# Nanobody variants against an Sm domain-containing protein

The target was an Sm domain-containing protein from the yeast family Saccharomycetaceae. Its site comprised a strand with an exposed backbone edge, neighboring helices and a loop near the N-terminus.

Target sequence: MMENAVCLKLNDFIGCTLYVSLEKERSLQGTLVAIDAQCNLLLDHVYERTIIPTTTGNKKNDRSLGLVSVPKSSIKSIELKKARLNELTRLKQELLNDIV

Starting nanobody (VHH) sequence: QVQLVESGGGLVQAGGSLRLSCAASGSVSNLDVMGWYRQAPGKQRELVAAIVENVRANYADSVKGRFTISRGNAKNTVYLQMNSLSVEDTAVYYCAAEEEGDYVYIYKNGDYDYWGQGTQVTVSS

A model of the two together, with the target as the first chain:
């Protein structure tokens, strides 16, 4: 079994655009800039979408937020583009192979 | 149509170990996320562990340090190594999987595309 298999930690996603789903049909898109000791996320350049049910269907309420702290307990899911995950994995493998 | 088949469950003494396996069959596409959930009698189903590709694993706090999730070389098989088992680990363990897409979850708690039938794990004192 190869000992150089990649293991991505939450810190490895700093700098990535993340798509975060919250409760009450809220979602955030933003760049991960920091993680605190309790794994709360600090996102920058945040775009927030809220789906508001109405009698005629769902309405989208979008707003631009700057820097947003996201409590870990509020998070339902975190996604990123598959291509970005593949890039991060490749870069981490290259870094591990270069360590003396 | 993807079918998930669990194996490796059974009866084990407290302090013992079991290894669960789950394999996808049928019209199999790539599965980005595979994981294990469990449900004890009278309790809600809870996440045990999930692995994204073969690069990121998430664990419930109650199993950290005791359980290890891993994927097979074919990426359509997932394993759960369970060590230091206690009576409180007694439950039906379900395999779950999410199909490949343009976006991938690095954390997900909730509905998955596919679920297995479950395998019983019973830990005796």
């Amino acid at each position: 079994m190869m000992e150089n298999a990649v293991c991505l930690k939450l810190n490895d996603f700093i700098g990535c655009t993340l798509y975060v789903s919250l409760e009450k049909e809220r979602s955030l898109q933003g760049t991960l800039v920091a993680i605190d000791a309790q794994c709360n996320l600090l996102l920058d350049h945040v775009y927030e979408r809220t789906i508001i049910p109405t009698t005629t269907g769902n309405k989208k309420n979008d707003r631009s937020l700057g820097l947003v702290s996201v409590p870990k307990s509020s998070i339902k899911s975190i996604e990123l583009k598959k291509a970005r995950l593949n890039e991060l994995t490749r870069l981490k493998q290259e870094l591990l192979n270069d360590i003396v | 149509q993807v079918q998930l088949v669990e194996s490796g469950g059974g009866l084990v003494q407290a302090g013992g170990s079991l290894r669960l396996s789950c394999a996808a069959s049928g019209s199999v596409s790539n599965l980005d996320v595979m994981g294990w959930y469990r449900q004890a009698p009278g309790k809600q189903r809870e996440l045990v562990a999930a692995i994204v590709e073969n690069v990121r694993a998430n664990y419930a706090d109650s199993v950290k340090g005791r359980f290890t999730i891993s994927r097979g070389n074919a990426k359509n098989t997932v394993y759960l190594q369970m060590n230091s088992l206690s009576v409180e680990d007694t439950a039906v363990y379900y395999c779950a999987a999410e199909e490949e897409g343009d976006y991938v979850y690095i954390y997900k708690n909730g509905d998955y595309d596919y679920w297995g039938q479950g395998t019983q794990v019973t830990v005796s004192s």

However plausible, the structures and binding effects described here were computed, not measured. Residues are numbered sequentially along each chain, without an antibody scheme, and belong to the binder unless marked as the target's.

In the starting design, CDR3 residues 102 to 109 ran alongside the target strand, forming backbone hydrogen bonds with target Lys76, Ile78, Leu80 and Lys82. CDR2 met the N-terminal loop, while Asp32 of CDR1 and Glu53 of CDR2 formed salt bridges with target Lys82. Each round mutated the running best and was compared with it.

Round 1. Val52Ile and Arg56Leu were combined in CDR2. Val52 had only grazed target Leu85, while Arg56 had hydrogen-bonded to the backbone of target Leu8 and rested against target Phe13. Predicted affinity was about the same, and neither mutation was kept. Ile52 remained peripheral, Leu56 lay against target Leu8, Lys9 and Phe13, and Val55 gained a backbone hydrogen bond with target Cys7. The new contacts may have offset the loss of the arginine's hydrogen bond.

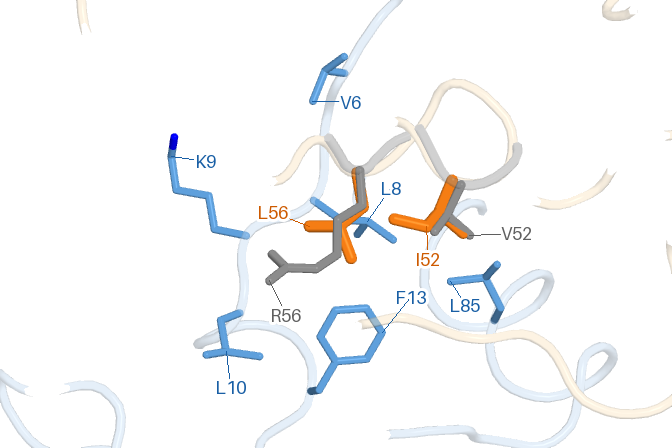
Arg56Leu and Val52Ile, with old side chains in gray, new ones in orange and target residues, including Leu8, Phe13 and Leu85, in blue. In every panel, a dashed line is a polar contact in that particular model; some don't hold up in repeat predictions, and the text doesn't count them.

Round 2. Tyr107Gly was made in CDR3, where the tyrosine had lain along target Ile75, Lys76, Ser77 and Ile78 and paired with the backbone of the last. Predicted affinity was lower, so tyrosine stayed. The variant could not be placed reliably on the target. Glycine lacks a side chain and makes the backbone more flexible, which may have loosened the strand pairing.

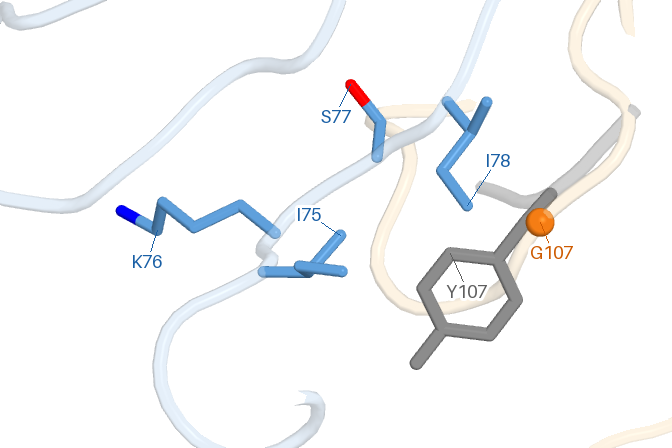
Tyr107Gly beside target Ile75, Lys76, Ser77 and Ile78.

Round 3. Tyr107His put a smaller ring in place of the same tyrosine, which had spanned target Ile75 to Ile78. This left predicted affinity essentially unchanged, and the starting design remained the running best. His107 retained only the backbone hydrogen bond and packing with target Ile78, suggesting that the tyrosine's wider contacts contributed little.

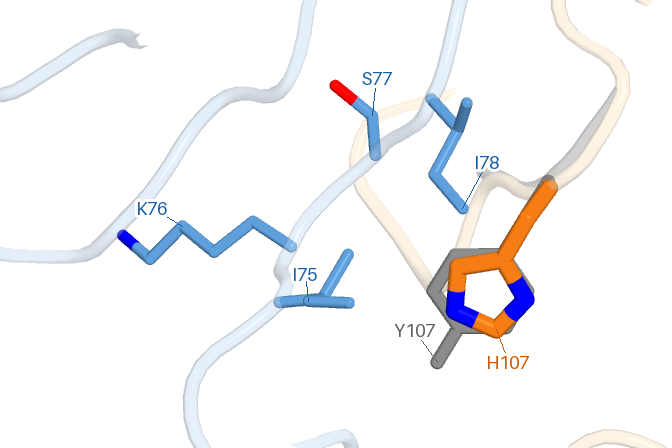
Tyr107His with target residues Ile75 through Ile78.

Round 4. Ile106Phe altered a CDR3 residue that had nestled against target Phe13 and Ile78 and hydrogen-bonded to the latter's backbone. The variant had lower predicted affinity and was set aside. No dependable model of its complex emerged, but a rigid aromatic ring was probably too bulky for the hydrophobic space that isoleucine filled.

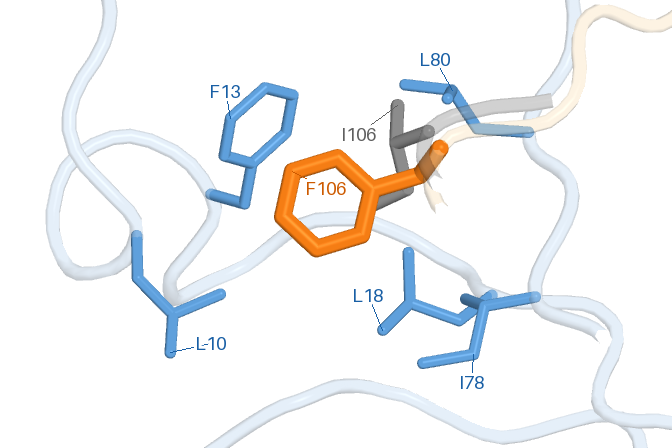
Ile106Phe among target Leu10, Phe13, Leu18, Ile78 and Leu80.

Round 5. Val55Leu in CDR2 was paired with Tyr105Gln in CDR3. Val55 had contacted target Val6 and Leu8, with a backbone hydrogen bond to the latter, and Tyr105 had covered target Ser77 and Glu79. Predicted affinity was much lower, and both mutations were dropped. The binding geometry was uncertain. Leucine may have crowded the target loop, or glutamine may have covered the strand less well, but their effects could not be separated.

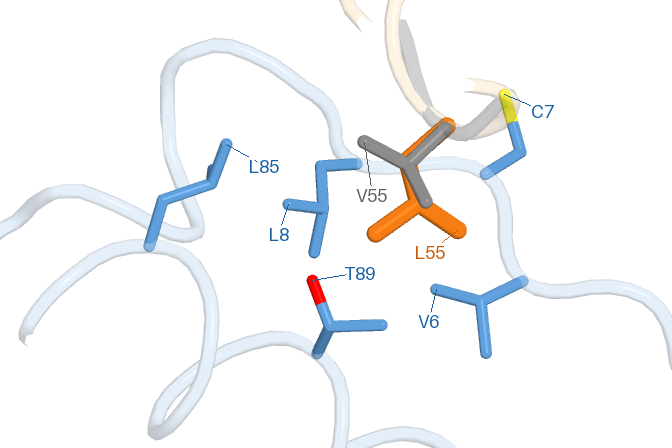
Val55Leu, laid onto the earlier design's pose, near target Val6, Cys7, Leu8, Leu85 and Thr89.

Round 6. Gly101Arg and Val104Met were introduced together in CDR3. Gly101 had brushed target Lys82, whereas Val104 had sat among target Leu80, Lys82 and Leu85, paired with the backbone of the first. The result was lower predicted affinity, and the running best stood. With no reliable placement of the variant, the cause remained open: arginine could have repelled the target lysine, or the long, flexible methionine could have fitted poorly.

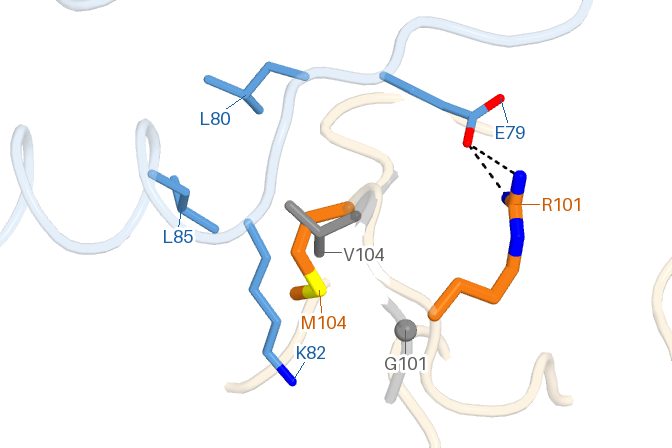
Val104Met and Gly101Arg with target Glu79, Leu80, Lys82 and Leu85.

Round 7. Val104Ile, made alone, added a carbon to the valine that had touched target Leu80, Lys82 and Leu85. Predicted affinity was much higher, and the variant became the running best. Ile104 kept the backbone hydrogen bond with target Leu80, although its packing was now confined to target Lys82 and Leu85. Asp32 also settled against that lysine. Isoleucine probably filled the space beside the target helix more fully while preserving the beta-branching that suits an extended strand.

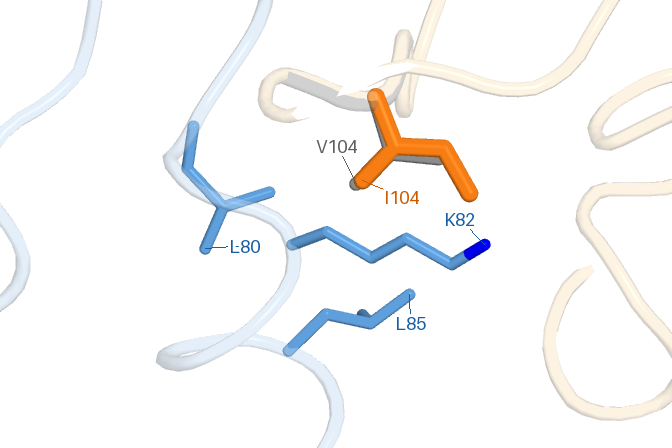
Val104Ile next to target Leu80, Lys82 and Leu85.

Round 8. Lys108Asp reversed the charge of a CDR3 residue that had leaned on target Ser77. Predicted affinity was far lower, and lysine was retained. Asp108 made only glancing contact with target Lys76 and Ser77, and Asn109 lost its backbone hydrogen bond with target Lys76. Aspartate is short and poorly suited to strands, so it may have frayed this end of the pairing despite the positive target residue nearby.

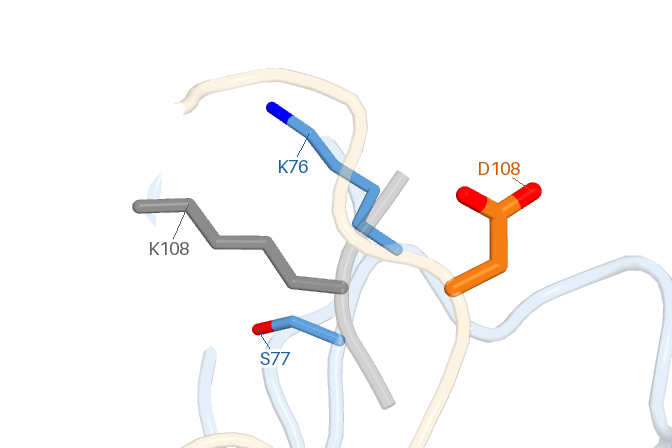
Lys108Asp beside target Lys76 and Ser77.

Round 9. Asn54Ile replaced a CDR2 residue that had only skimmed target Val6. The mutation gave much lower predicted affinity and was discarded. Ile54 formed a backbone hydrogen bond with target Leu8 and contacted target Leu8 and Leu85, while Asp111 gained a salt bridge with target Lys76. However, Asp32 and Glu53 lost their salt bridges with target Lys82. The new hydrophobic contact apparently shifted the binder's loops at the expense of the network around that lysine.

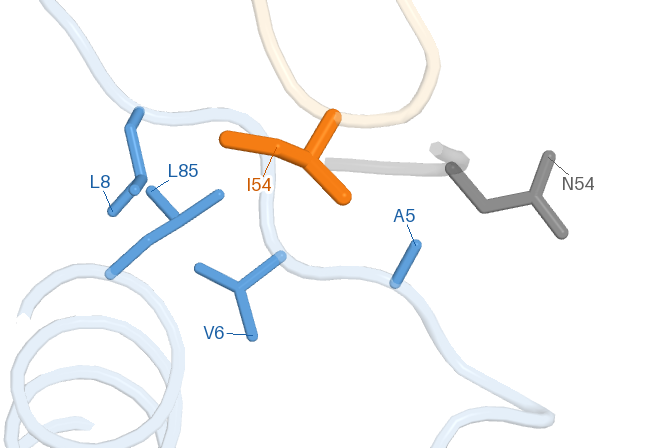
Asn54Ile with target Ala5, Val6, Leu8 and Leu85.

Round 10. Arg56Phe and Ala57Lys were combined in CDR2. Arg56 had touched target Leu8 and Phe13 and hydrogen-bonded to the former's backbone, while Ala57 had made no lasting contact. Predicted affinity was higher, and both mutations joined Val104Ile in the running best. Phe56 lay against target Leu8, Lys9 and Phe13, and Lys57 stayed clear of the target. An aromatic ring plausibly suited this largely hydrophobic patch, although neither mutation was tested alone, and leucine had reached the same residues in round 1 without a net gain.

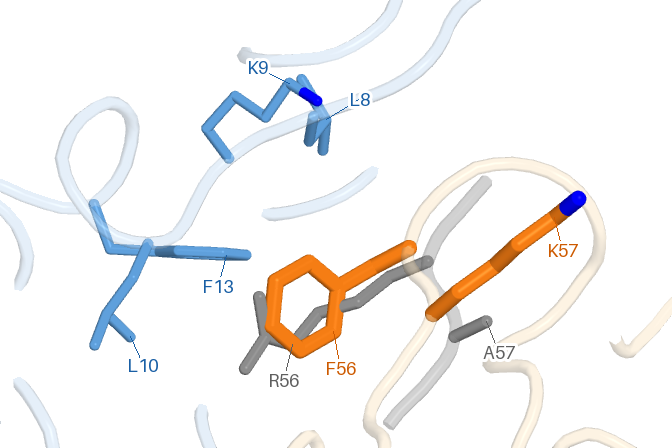
Arg56Phe and Ala57Lys with target Leu8, Lys9, Leu10 and Phe13.

Round 11. Tyr105Leu exchanged the CDR3 ring lying over target Ser77 and Glu79 for an aliphatic side chain. Predicted affinity came out much lower, and the running best was unchanged. Leu105 reached only target Glu79, Ile104 shifted its packing from target Lys82 to target Leu80, and Tyr103 lost contact with that leucine. The flat tyrosine ring may have both covered this polar face of the strand and held its neighbors in position.

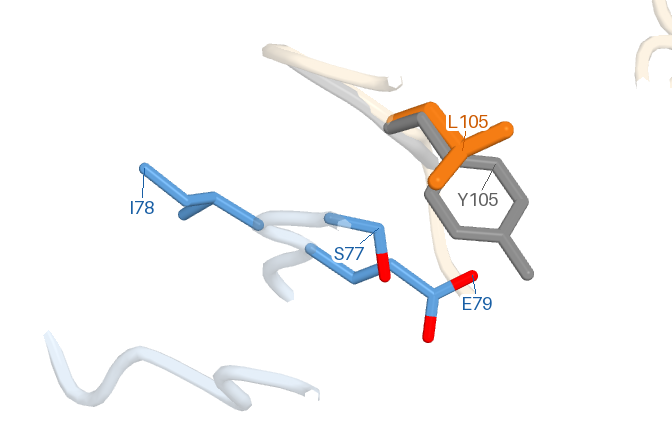
Tyr105Leu over target Ser77, Ile78 and Glu79.

Round 12. Tyr107Asn placed a small amide where tyrosine had stretched from target Ile75 to Ile78. There was no appreciable change in predicted affinity, and the mutation was not carried forward. Like histidine, Asn107 preserved the backbone hydrogen bond and packing with target Ile78. Taken with the glycine result, this suggested that the position needed a side chain, though not necessarily an aromatic one.

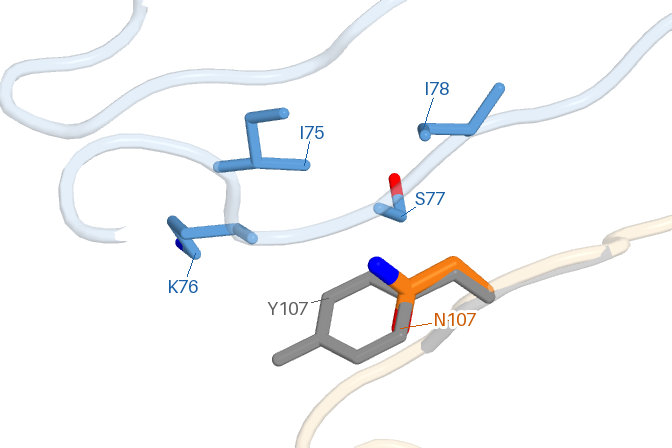
Tyr107Asn alongside target Ile75, Lys76, Ser77 and Ile78.

Round 13. Tyr105Asp substituted an acid for the tyrosine resting on target Ser77 and Glu79. Lower predicted affinity followed, and tyrosine was kept. Asp105 touched target Glu79, bringing like charges together, while Tyr103, Ile104 and Tyr107 lost contact with target Leu80, Lys82 and Ser77, respectively. Repulsion may have contributed, but uncharged leucine had cost more, so loss of the ring was the likelier shared cause.

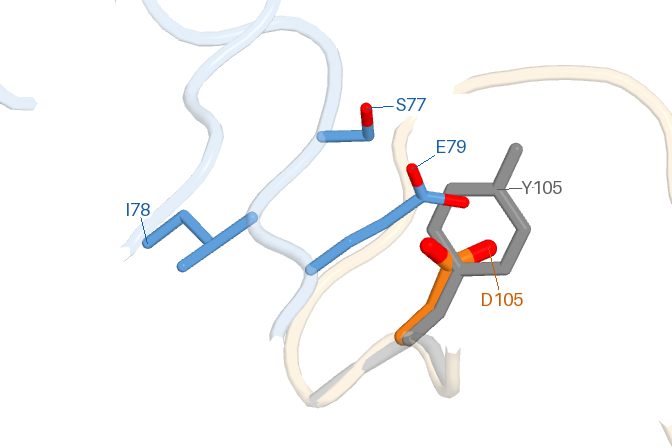
Tyr105Asp with target Ser77, Ile78 and Glu79.

Round 14. Tyr112Trp enlarged an aromatic CDR3 residue that had made no persistent contact with the target. Predicted affinity was higher, and the mutation was added to the running best. Trp112 did not engage the target either, and Tyr103 lost its contact with target Leu80. The contacts did not explain the gain, although the larger ring might have supported the CDR3 conformation from within the nanobody.

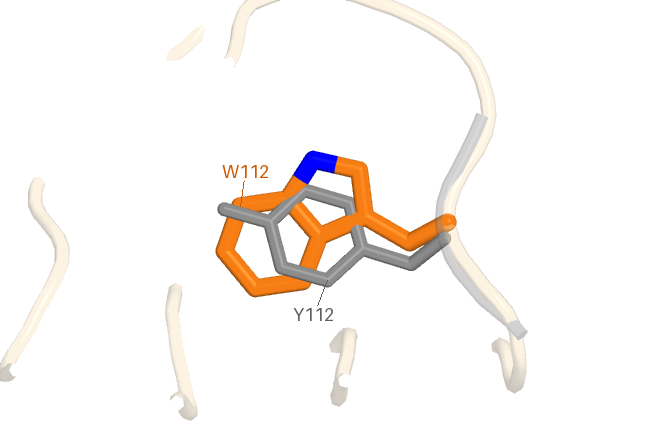
Tyr112Trp, with no target residue close enough to be drawn.

Round 15. Tyr105Leu was made again, now alongside Trp112, with the tyrosine still having covered target Ser77 and Glu79. Predicted affinity was once more much lower, and the variant was dropped. Leu105 again touched only target Glu79. Tyr103, Ile104 and Ile106 gained contacts along the strand, but Asp32 and Ile104 no longer pressed against target Lys82. The repeat supported the inference that Tyr105 helped to position the surrounding interface.

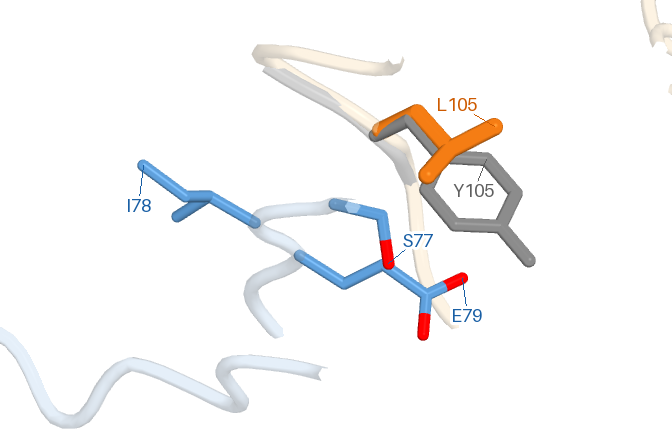
Tyr105Leu beside target Ser77, Ile78 and Glu79.

Round 16. Ser29Pro changed a CDR1 residue that had no sustained contact with the target. Predicted affinity stayed about level, and serine was retained. Pro29 was likewise outside the interface, where the loop presumably accommodated its more restricted backbone.

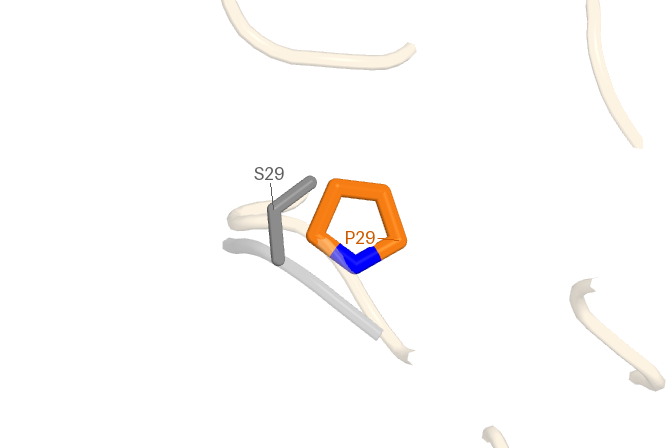
Ser29Pro, with no target residue near enough to appear.

Round 17. Glu53Asp shortened the CDR2 acid that had formed a salt bridge with target Lys82. The variant was comparable to the running best in predicted affinity and did not replace it. Asp53 no longer bridged to the lysine and only grazed target Leu85 and Asn86. That salt bridge therefore seemed dispensable, perhaps because Asp32 still supplied a countercharge.

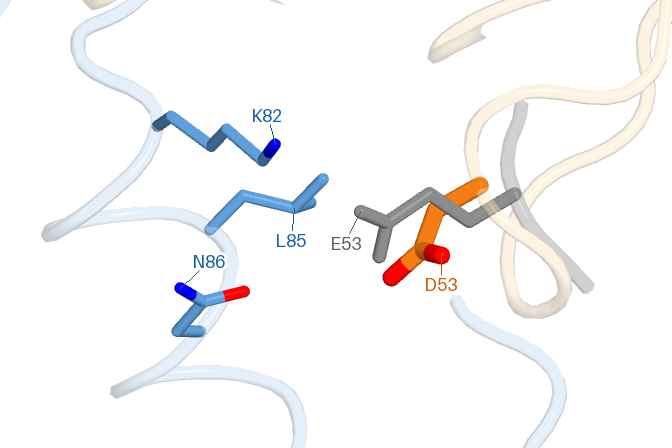
Glu53Asp near target Lys82, Leu85 and Asn86.

The best design overall was that of round 14, which carried Arg56Phe, Ala57Lys, Val104Ile and Tyr112Trp. Its predicted affinity was much higher than that of the starting design, and its interface was modelled with confidence.

Final sequence: QVQLVESGGGLVQAGGSLRLSCAASGSVSNLDVMGWYRQAPGKQRELVAAIVENVFKNYADSVKGRFTISRGNAKNTVYLQMNSLSVEDTAVYYCAAEEEGDYIYIYKNGDWDYWGQGTQVTVSS

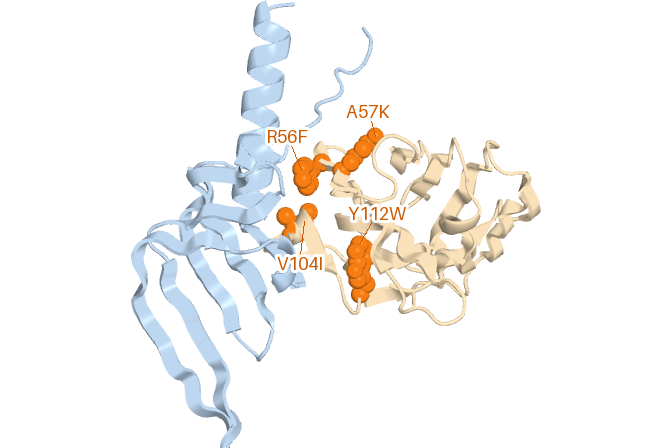
The whole final complex, with the target in pale blue, the binder in pale orange and side chains that differ from the start as orange spheres.

The predictions favored a binder whose CDR3 paired, backbone to backbone, with target Lys76 to Lys82. Along that stretch they preferred isoleucine at position 104 against target Lys82 and Leu85, tyrosine at 105 across target Ser77 and Glu79, isoleucine at 106 against target Phe13 and Ile78, and lysine over aspartate at 108. Position 107 accepted tyrosine, histidine or asparagine. In CDR2, the favored design held target Leu8 through Val55 and set Phe56 against the patch around target Phe13, although that phenylalanine was tested only together with Lys57. An acidic partner for target Lys82 appeared worth preserving, as Asp32 provided, while the salt bridge from Glu53 could be spared. Tryptophan at 112 was favored without touching the target.

The predictions disfavored leucine or aspartate at 105, phenylalanine at 106, glycine at 107, aspartate at 108 and isoleucine at 54, as well as the pairs Val55Leu with Tyr105Gln and Gly101Arg with Val104Met. Overall, they favored closely fitting side chains that left the strand pairing and the contacts around target Lys82 intact over those that added contacts at their expense.